Antibody Fv designs against Vibrio hydroxymethylpyrimidine kinase/phosphomethylpyrimidine kinase

Target, the bifunctional kinase or possibly one domain of it: MPMADVIVSSKYVLEQFTGVKISDVESATQACQKALEMGPKLILVTNIELEEHFTMMLATPKSIYISQRPMLDFETPPAGVGELTAVVFTTCLVKRMSPVAALRHTNNAVYGVLELTYDNGSSELETIAGQYEFVEPTFDFPVKKLMALSMV

Starting Fv, numbered sequentially along each chain, with its residues marked HC (heavy) or LC (light): VH: EVQLVESGAEVKKPGSSVKVSCMASGGSVRRQAFSWVRQAPGQGLEWMGGILSRLGLLNYAQKFQGRVTITADASTSTVYMELSSLRSEDTAVYYCARVILLVDGGRILWVMKVWGQGTTVTVSS VL: QSALTQPASLSGSPGQSITISCSGSSSDGINMDMASWYQQHPGKAPKLIIYDVDYRPSGVSDRLSGSKSGTTASLTISGLQAEDEADYYCSSPDSKDRVVFGGGTKLTVL

A model of the two together, with the target as the first chain:
């Protein structure tokens, strides 16, 4: 898939791009569908907070998928999580992983780095100490298909 | 990529203990999860337990509770399984495995993704 | 006696599809939503082929697929080949997050 067809976006940026406020799965889906109408073929929303879970949403023309991870209660949240998420996801796509496999791997890897950062009490992402999480994540979080985007 | 190399075959007498080692390279024994699985001749797989030492996670199969001890030593990059009070039915191949922890709905499965070559332990009098 | 029930043996011809079943009971605390499958050739260590019911790790042939209906997980192998001849084990967690293996299925390709 050409990378020009892929958007990786925070919730906030997607809200600004589409004019849709995102407060739940349904409104996130609506925002993604609107963004898909504008030309992109793949949307990743990196940071939807739902009921104590951190949720990533992947939207394709055919289906909506999510992968969730536990929220970590940082005293001072580390900067750069969105950037890390984007780099991991796009790297997975460049390596020709399917978008669903990329979503799964990205959530697992980012959580592995975040959890290590949290456990160490670090104020900065432990990308070097946690580098094995990019290859072989410790934790695995399922990808769930929420809906087929039916165009029958 | 993590590679797992187990210690060599052992012959033991009933009532003794065995400690099988599993050297992990290309990873972190402290930060990654590991399990031990055994297989008696002609029999199926039996999970013995698993460890993720950084988080203090340790779980043993009920059958082996009280006889098995799983430990990890980061300084030597080695995971150990010690089985005490050996009996002839403990004759088996003992596998170590690098685990990915599948987490869904508050439930955990120790998924054995990378396996060692196995260590044959023979218990005979 | 495993809490996961598999047929002891199955056979099929090259090119056919075969399905191996694995049944657990929720009354035993078995979570079939997390079912996994391992393949073992004679004299070799087991190999993970499917986990999380239907997720195939990289490097596993797309001829192998997993599914679940109720408390029964299934492994389907399409286009059977000689190398598919092996023992197959399903696995699921019990109520204390301990791993339970099925008794195994010996698959013969005739």
């Amino acid at each position: 898939m050409p990378m020009a067809d892929v958007i990786v976006s925070s919730k906030y940026v997607l809200e600004q791009f589409t004019g849709v406020k995102i407060s739940d799965v349904e409104s996130a889906t609506q925002a993604c569908q609107k963004a898909l109408e504008m030309g992109p073929k793949l949307i990743l929303v990196t940071n939807i907070e739902l009921e104590e879970h951190f949720t990533m949403m992947l939207a394709t023309p055919k289906s909506i998928y999510i992968s969730q991870r536990p929220m970590l209660d940082f005293e001072t949240p580390p900067a750069g999580v969105g950037e890390l998420t984007a780099v991991v996801f796009t790297t997975c796509l460049v390596k020709r992983m399917s978008p669903v496999a990329a979503l799964r791997h990205t959530n697992n890897a980012v959580y592995g780095v975040l959890e290590l950062t949290y456990d160490n009490g670090s104020s900065e992402l432990e990308t070097i100490a946690g580098q094995y999480e990019f290859v072989e994540p410790t934790f695995d979080f399922p990808v769930k298909k929420l809906m087929a985007l039916s165009m029958v | 990529e993590v590679q797992l190399v187990e210690s060599g075959a052992e012959v033991k007498k009933p009532g003794s203990s065995v400690k099988v080692s599993c050297m992990a390279s290309g990873g972190s024994v402290r930060r990654q999860a590991f399990s031990w699985v055994r297989q008696a001749p002609g029999q199926g797989l039996e999970w013995m337990g698993g460890i993720l030492s950084r988080l203090g996670l340790l779980n043993y199969a009920q059958k082996f509770q009280g006889r098995v001890t799983i430990t990890a030593d980061a300084s030597t990059s080695t995971v150990y399984m010690e089985l005490s009070s050996l009996r002839s039915e403990d004759t088996a191949v003992y596998y170590c495995a690098r685990v990915i922890l599948l987490v869904d709905g508050g439930r955990i499965l120790w998924v054995m993704k990378v396996w060692g070559q196995g260590t044959t332990v023979t218990v005979s009098s | 006696q495993s809490a996961l029930t598999q047929p002891a043996s199955l056979s099929g011809s090259p090119g056919q599809s075969i399905t191996i079943s694995c049944s657990g009971s929720s009354s035993d605390g078995i979570n079939m939503d997390m079912a996994s499958w391992y393949q073992q050739h004679p004299g070799k260590a087991p190999k993970l082929i499917i986990y999380d019911v239907d997720y195939r790790p990289s490097g596993v042939s797309d001829r192998l697929s997993g599914s679940k209906s109720g408390t029964t997980a299934s492994l389907t192998i399409s286009g059977l080949q000689a190398e598919d001849e092996a023992d197959y084990y399903c696995s699921s967690p019990d109520s204390k997050d301990r791993v339970v293996f099925g008794g195994g299925t010996k698959l013969t390709v005739l």

All structures and binding effects here were computed, not measured.

In trial 1, HC L52Y, R54K and L102Y were predicted to make the interaction with the target much weaker relative to the starting design, which remained the reference. In CDR-H2, HC Lys54 kept arginine's salt bridge to target Glu115 but lost the one to Asp119, while HC Tyr52 lay closer against Thr138 and Phe139. HC Tyr102 in CDR-H3 covered target Asp140 and Pro142 as leucine had. The shorter cation or the bulky rings may have been responsible.

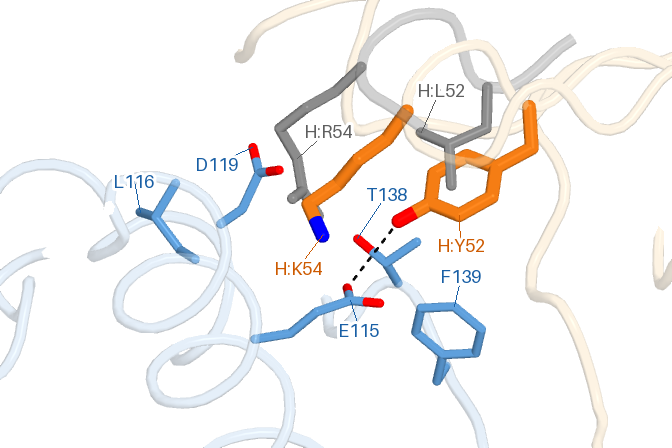
HC R54K and L52Y near target Glu115, Asp119, Thr138 and Phe139, with old side chains gray, new ones orange and target residues blue. Here and below, any dashes link polar atoms that lie close in one sampled model; the description keeps to bonds found in a majority of the models.

With HC L55F and I100T in trial 2, the binder's predicted hold tightened, and both mutations entered the reference. HC Phe55 rested on target Glu115 and Phe139, like the leucine before it. In CDR-H3, HC Thr100 replaced a nonpolar contact with a hydrogen bond to the target's Pro137 backbone, suggesting that a small polar group suited this loop. HC Arg30 and Arg31 also gained salt bridges on the target's acidic helix.

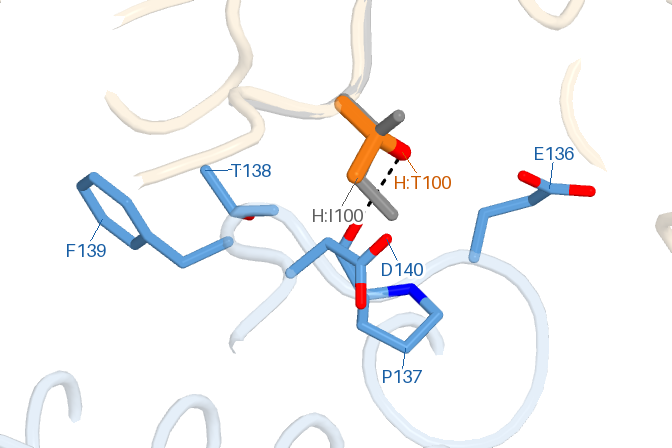
HC I100T beside target residues Glu136 to Asp140.

Trial 3, LC Y51F and D52I, gave a binder expected to bind more loosely, and was dropped. Removing the hydroxyl of framework residue LC Tyr51 cost its hydrogen bond to target Asp140. In CDR-L2, LC Ile52 could not replace aspartate's salt bridge to target Arg104. Both new side chains only grazed the surface, which apparently needed polar partners.

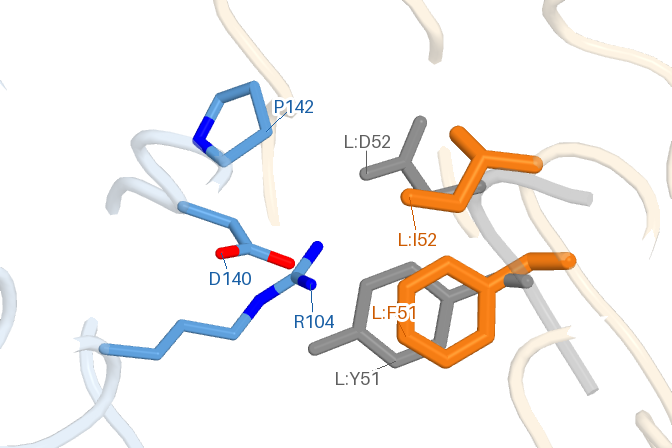
LC Y51F and D52I with target Arg104, Asp140 and Pro142.

In trial 4, HC R31Y and LC Y55R made the modelled interaction far weaker than the reference's, and neither was kept. HC Arg31 in CDR-H1 had paired with target Glu115 and Asp119 and hydrogen-bonded to Tyr132. Tyrosine gave these up, though it still touched Leu116 and bonded to Thr138 through the backbone. LC Arg55 put a positive charge beside target Arg104, where a neutral ring had been, so both mutations probably hurt the charge match.

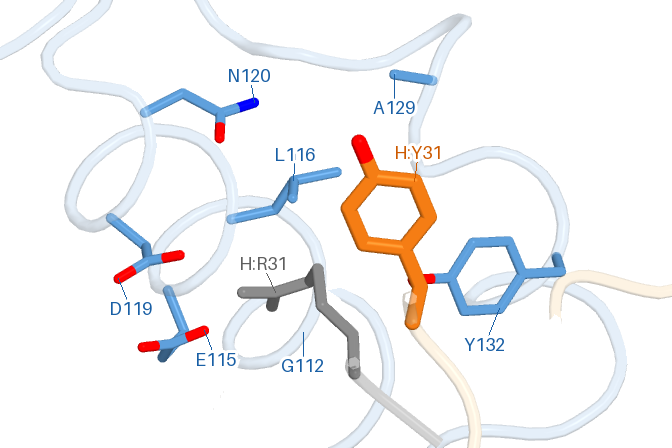
HC R31Y among target Glu115, Leu116, Asp119 and Tyr132.

With HC L102H and LC Y55F in trial 5, the computed hold tightened, giving a new reference. HC His102 stayed against target Pro142 and added a hydrogen bond to Asp140 that leucine could not offer. LC Phe55 remained on target Arg104 without the hydroxyl. The new bond was a plausible source of the gain, although the mutations were not tested separately.

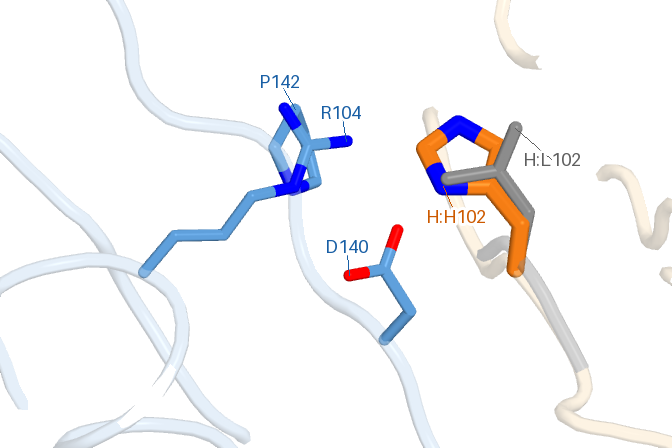
HC L102H with target Arg104, Asp140 and Pro142.

Trial 6 applied the reversions HC F55L, T100I and H102L, was predicted to bind much more loosely, and was discarded. HC Leu55 touched the same residues as phenylalanine, but HC Ile100 and Leu102 lost the hydrogen bonds to target Pro137 and Asp140. Salt bridges from HC Arg30 and Arg31 also disappeared. This supported the idea that nonpolar contact alone served the target loop less well.

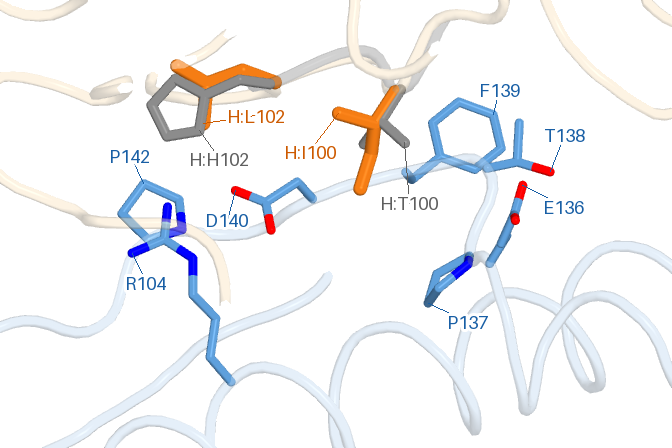
HC T100I and H102L along target Glu136 to Asp140 and Pro142.

Relative to the reference, HC G27Y, R98K and L101E in trial 7 greatly weakened the predicted interaction and were set aside. HC Tyr27 reached target Glu136, and HC Lys98 stayed on that residue while adding a bond to the Pro137 backbone. HC Leu101 had made backbone-to-backbone hydrogen bonds with target Thr138 and Asp140, but glutamate kept only the latter. It also set a charge against Phe139, likely a poor exchange for leucine.

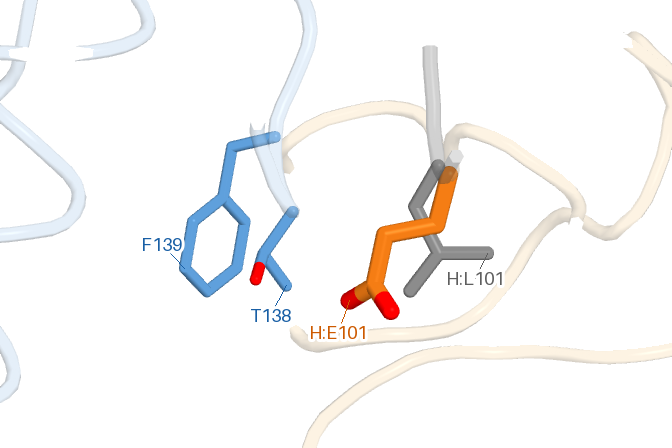
HC L101E next to target Thr138 and Phe139.

With HC R30I and L101H in trial 8, the expected hold loosened sharply, and the reference stood. HC Ile30 made no lasting contact where arginine had paired with target Asp119. HC His101 touched target Phe139 but, like glutamate, lost the backbone bond to Thr138. That shared loss hinted that leucine helped seat CDR-H3.

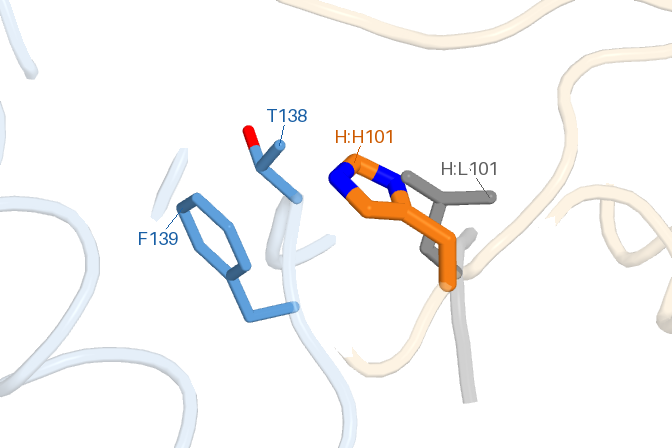
HC L101H next to target Thr138 and Phe139.

Trial 9, HC R54K and LC D52N, was computed to bind more loosely and was not carried forward. This time HC Lys54 preserved the salt bridges to target Glu115 and Asp119. LC Asn52, similar in shape to aspartate but neutral, lost touch with target Arg104, making the missing negative charge the likelier cause.

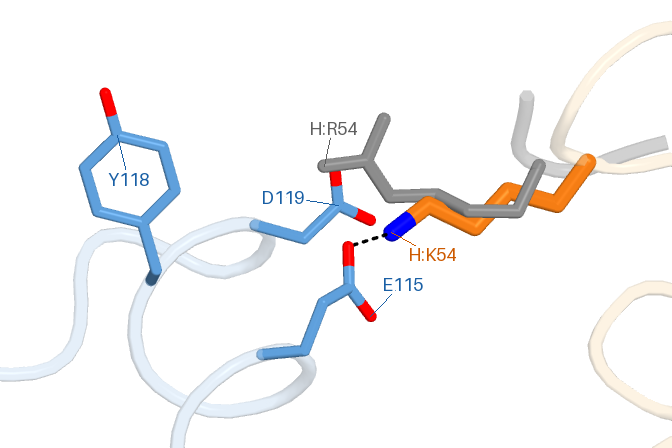
HC R54K with target Glu115, Tyr118 and Asp119.

In trial 10, HC R54H and V99T left the predicted interaction about as strong as before, and the reference was retained. HC His54 only brushed target Glu115 and Asp119, while HC Thr99, like valine, hardly reached Thr138. The salt bridges of HC Arg54 therefore seemed dispensable, as did that of HC Arg30, which also vanished. New backbone-directed bonds from HC Arg31 and Gln32 to the target loop may have compensated.

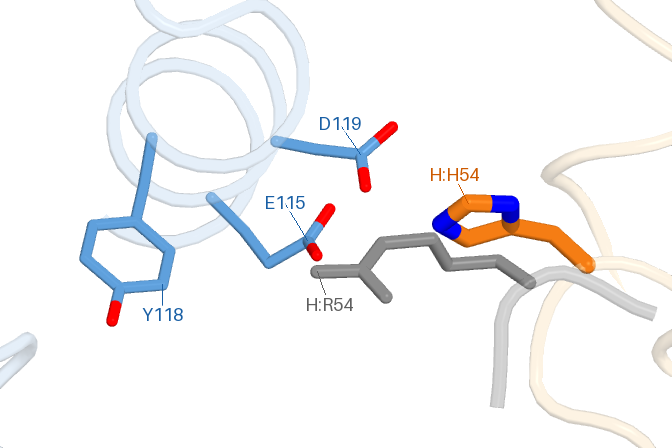
HC R54H with target Glu115, Tyr118 and Asp119.

With HC F55Y and LC Y51E in trial 11, the modelled hold became much looser, and both were dropped. HC Tyr55 kept phenylalanine's contacts and added a hydrogen bond to target Glu115. LC Glu51, however, replaced tyrosine's bond to target Asp140 with a like charge. Repulsion there probably mattered, as may the accompanying loss of salt bridges from HC Arg31.

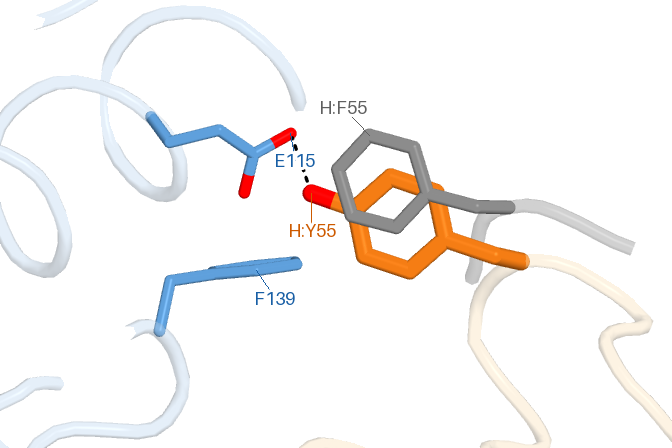
HC F55Y beside target Glu115 and Phe139.

Trial 12, HC G26D, L52Y and T100W, was predicted to bind far more loosely and was rejected. The complex could not be placed reliably, so no new contacts explained the result. Tryptophan may have been too large for the spot where HC Thr100 met target Pro137, Phe139 and Asp140, though either of the other mutations could have contributed.

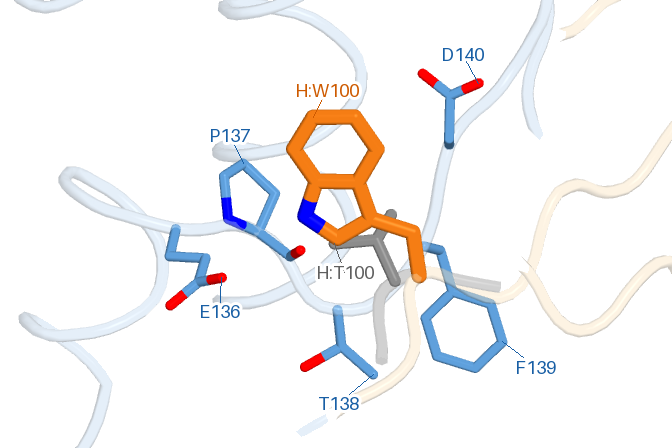
HC T100W with target residues Glu136 to Asp140.

In trial 13, HC R54H, F55R and V99T strengthened the predicted interaction and became the reference. HC Arg55 kept phenylalanine's contact with target Phe139, and added a salt bridge to Glu115 and a hydrogen bond to Tyr111. HC His54 hydrogen-bonded to Glu115 in place of arginine's salt bridges, and HC Thr99 remained peripheral. Only HC F55R separated this design from trial 10, so it earned the credit in this background, probably by combining a long aliphatic stem with a charged tip.

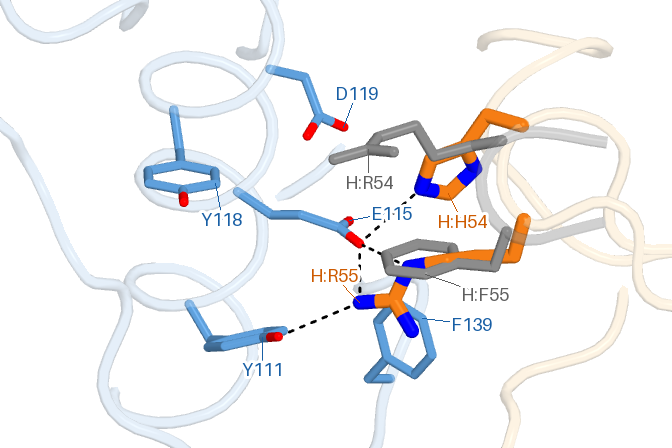
HC R54H and F55R with target Tyr111, Glu115, Asp119 and Phe139.

With HC H54R and L57I in trial 14, the computed hold loosened, and the reference was unchanged. HC Arg54 swapped histidine's hydrogen bond to target Glu115 for a salt bridge, but HC Arg31 lost its pairing with Glu115 and Asp119. Neither leucine nor isoleucine at HC 57 made steady contact. With HC Arg55 present, another arginine may have crowded the acidic patch.

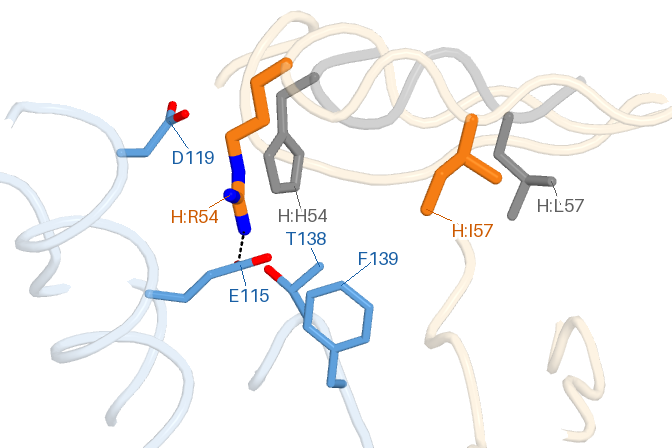
HC H54R and L57I with target Glu115, Asp119, Thr138 and Phe139.

The best design overall came from trial 13 and carried HC R54H, L55R, V99T, I100T and L102H, plus LC Y55F. Its interface was modelled with confidence, and it was predicted to bind far better than the start.

Final sequence: VH: EVQLVESGAEVKKPGSSVKVSCMASGGSVRRQAFSWVRQAPGQGLEWMGGILSHRGLLNYAQKFQGRVTITADASTSTVYMELSSLRSEDTAVYYCARTTLHVDGGRILWVMKVWGQGTTVTVSS VL: QSALTQPASLSGSPGQSITISCSGSSSDGINMDMASWYQQHPGKAPKLIIYDVDFRPSGVSDRLSGSKSGTTASLTISGLQAEDEADYYCSSPDSKDRVVFGGGTKLTVL

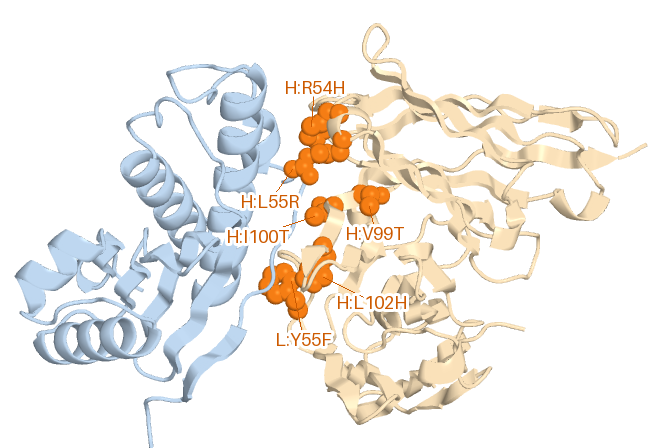
The final complex, with the target pale blue, the binder pale orange and side chains differing from the start as orange spheres.

Along the target loop from Glu136 to Pro142, the predictions favored CDR-H3 backbone pairing, a small polar threonine at HC 100, leucine against Phe139 at HC 101, and hydrogen-bond donors for Asp140 at HC 102 and LC 51. At target Glu115 and Asp119 they favored arginines at HC 31 and 55, with histidine between them at HC 54. Target Arg104 was best met by aspartate at LC 52 and a neutral ring at LC 55. Although most evidence came from combined mutations, the predictions argued against like charges facing Arg104 or Asp140, polar replacements for HC Leu101, bulky rings at HC 52 or 100, and an extra arginine beside HC Arg55.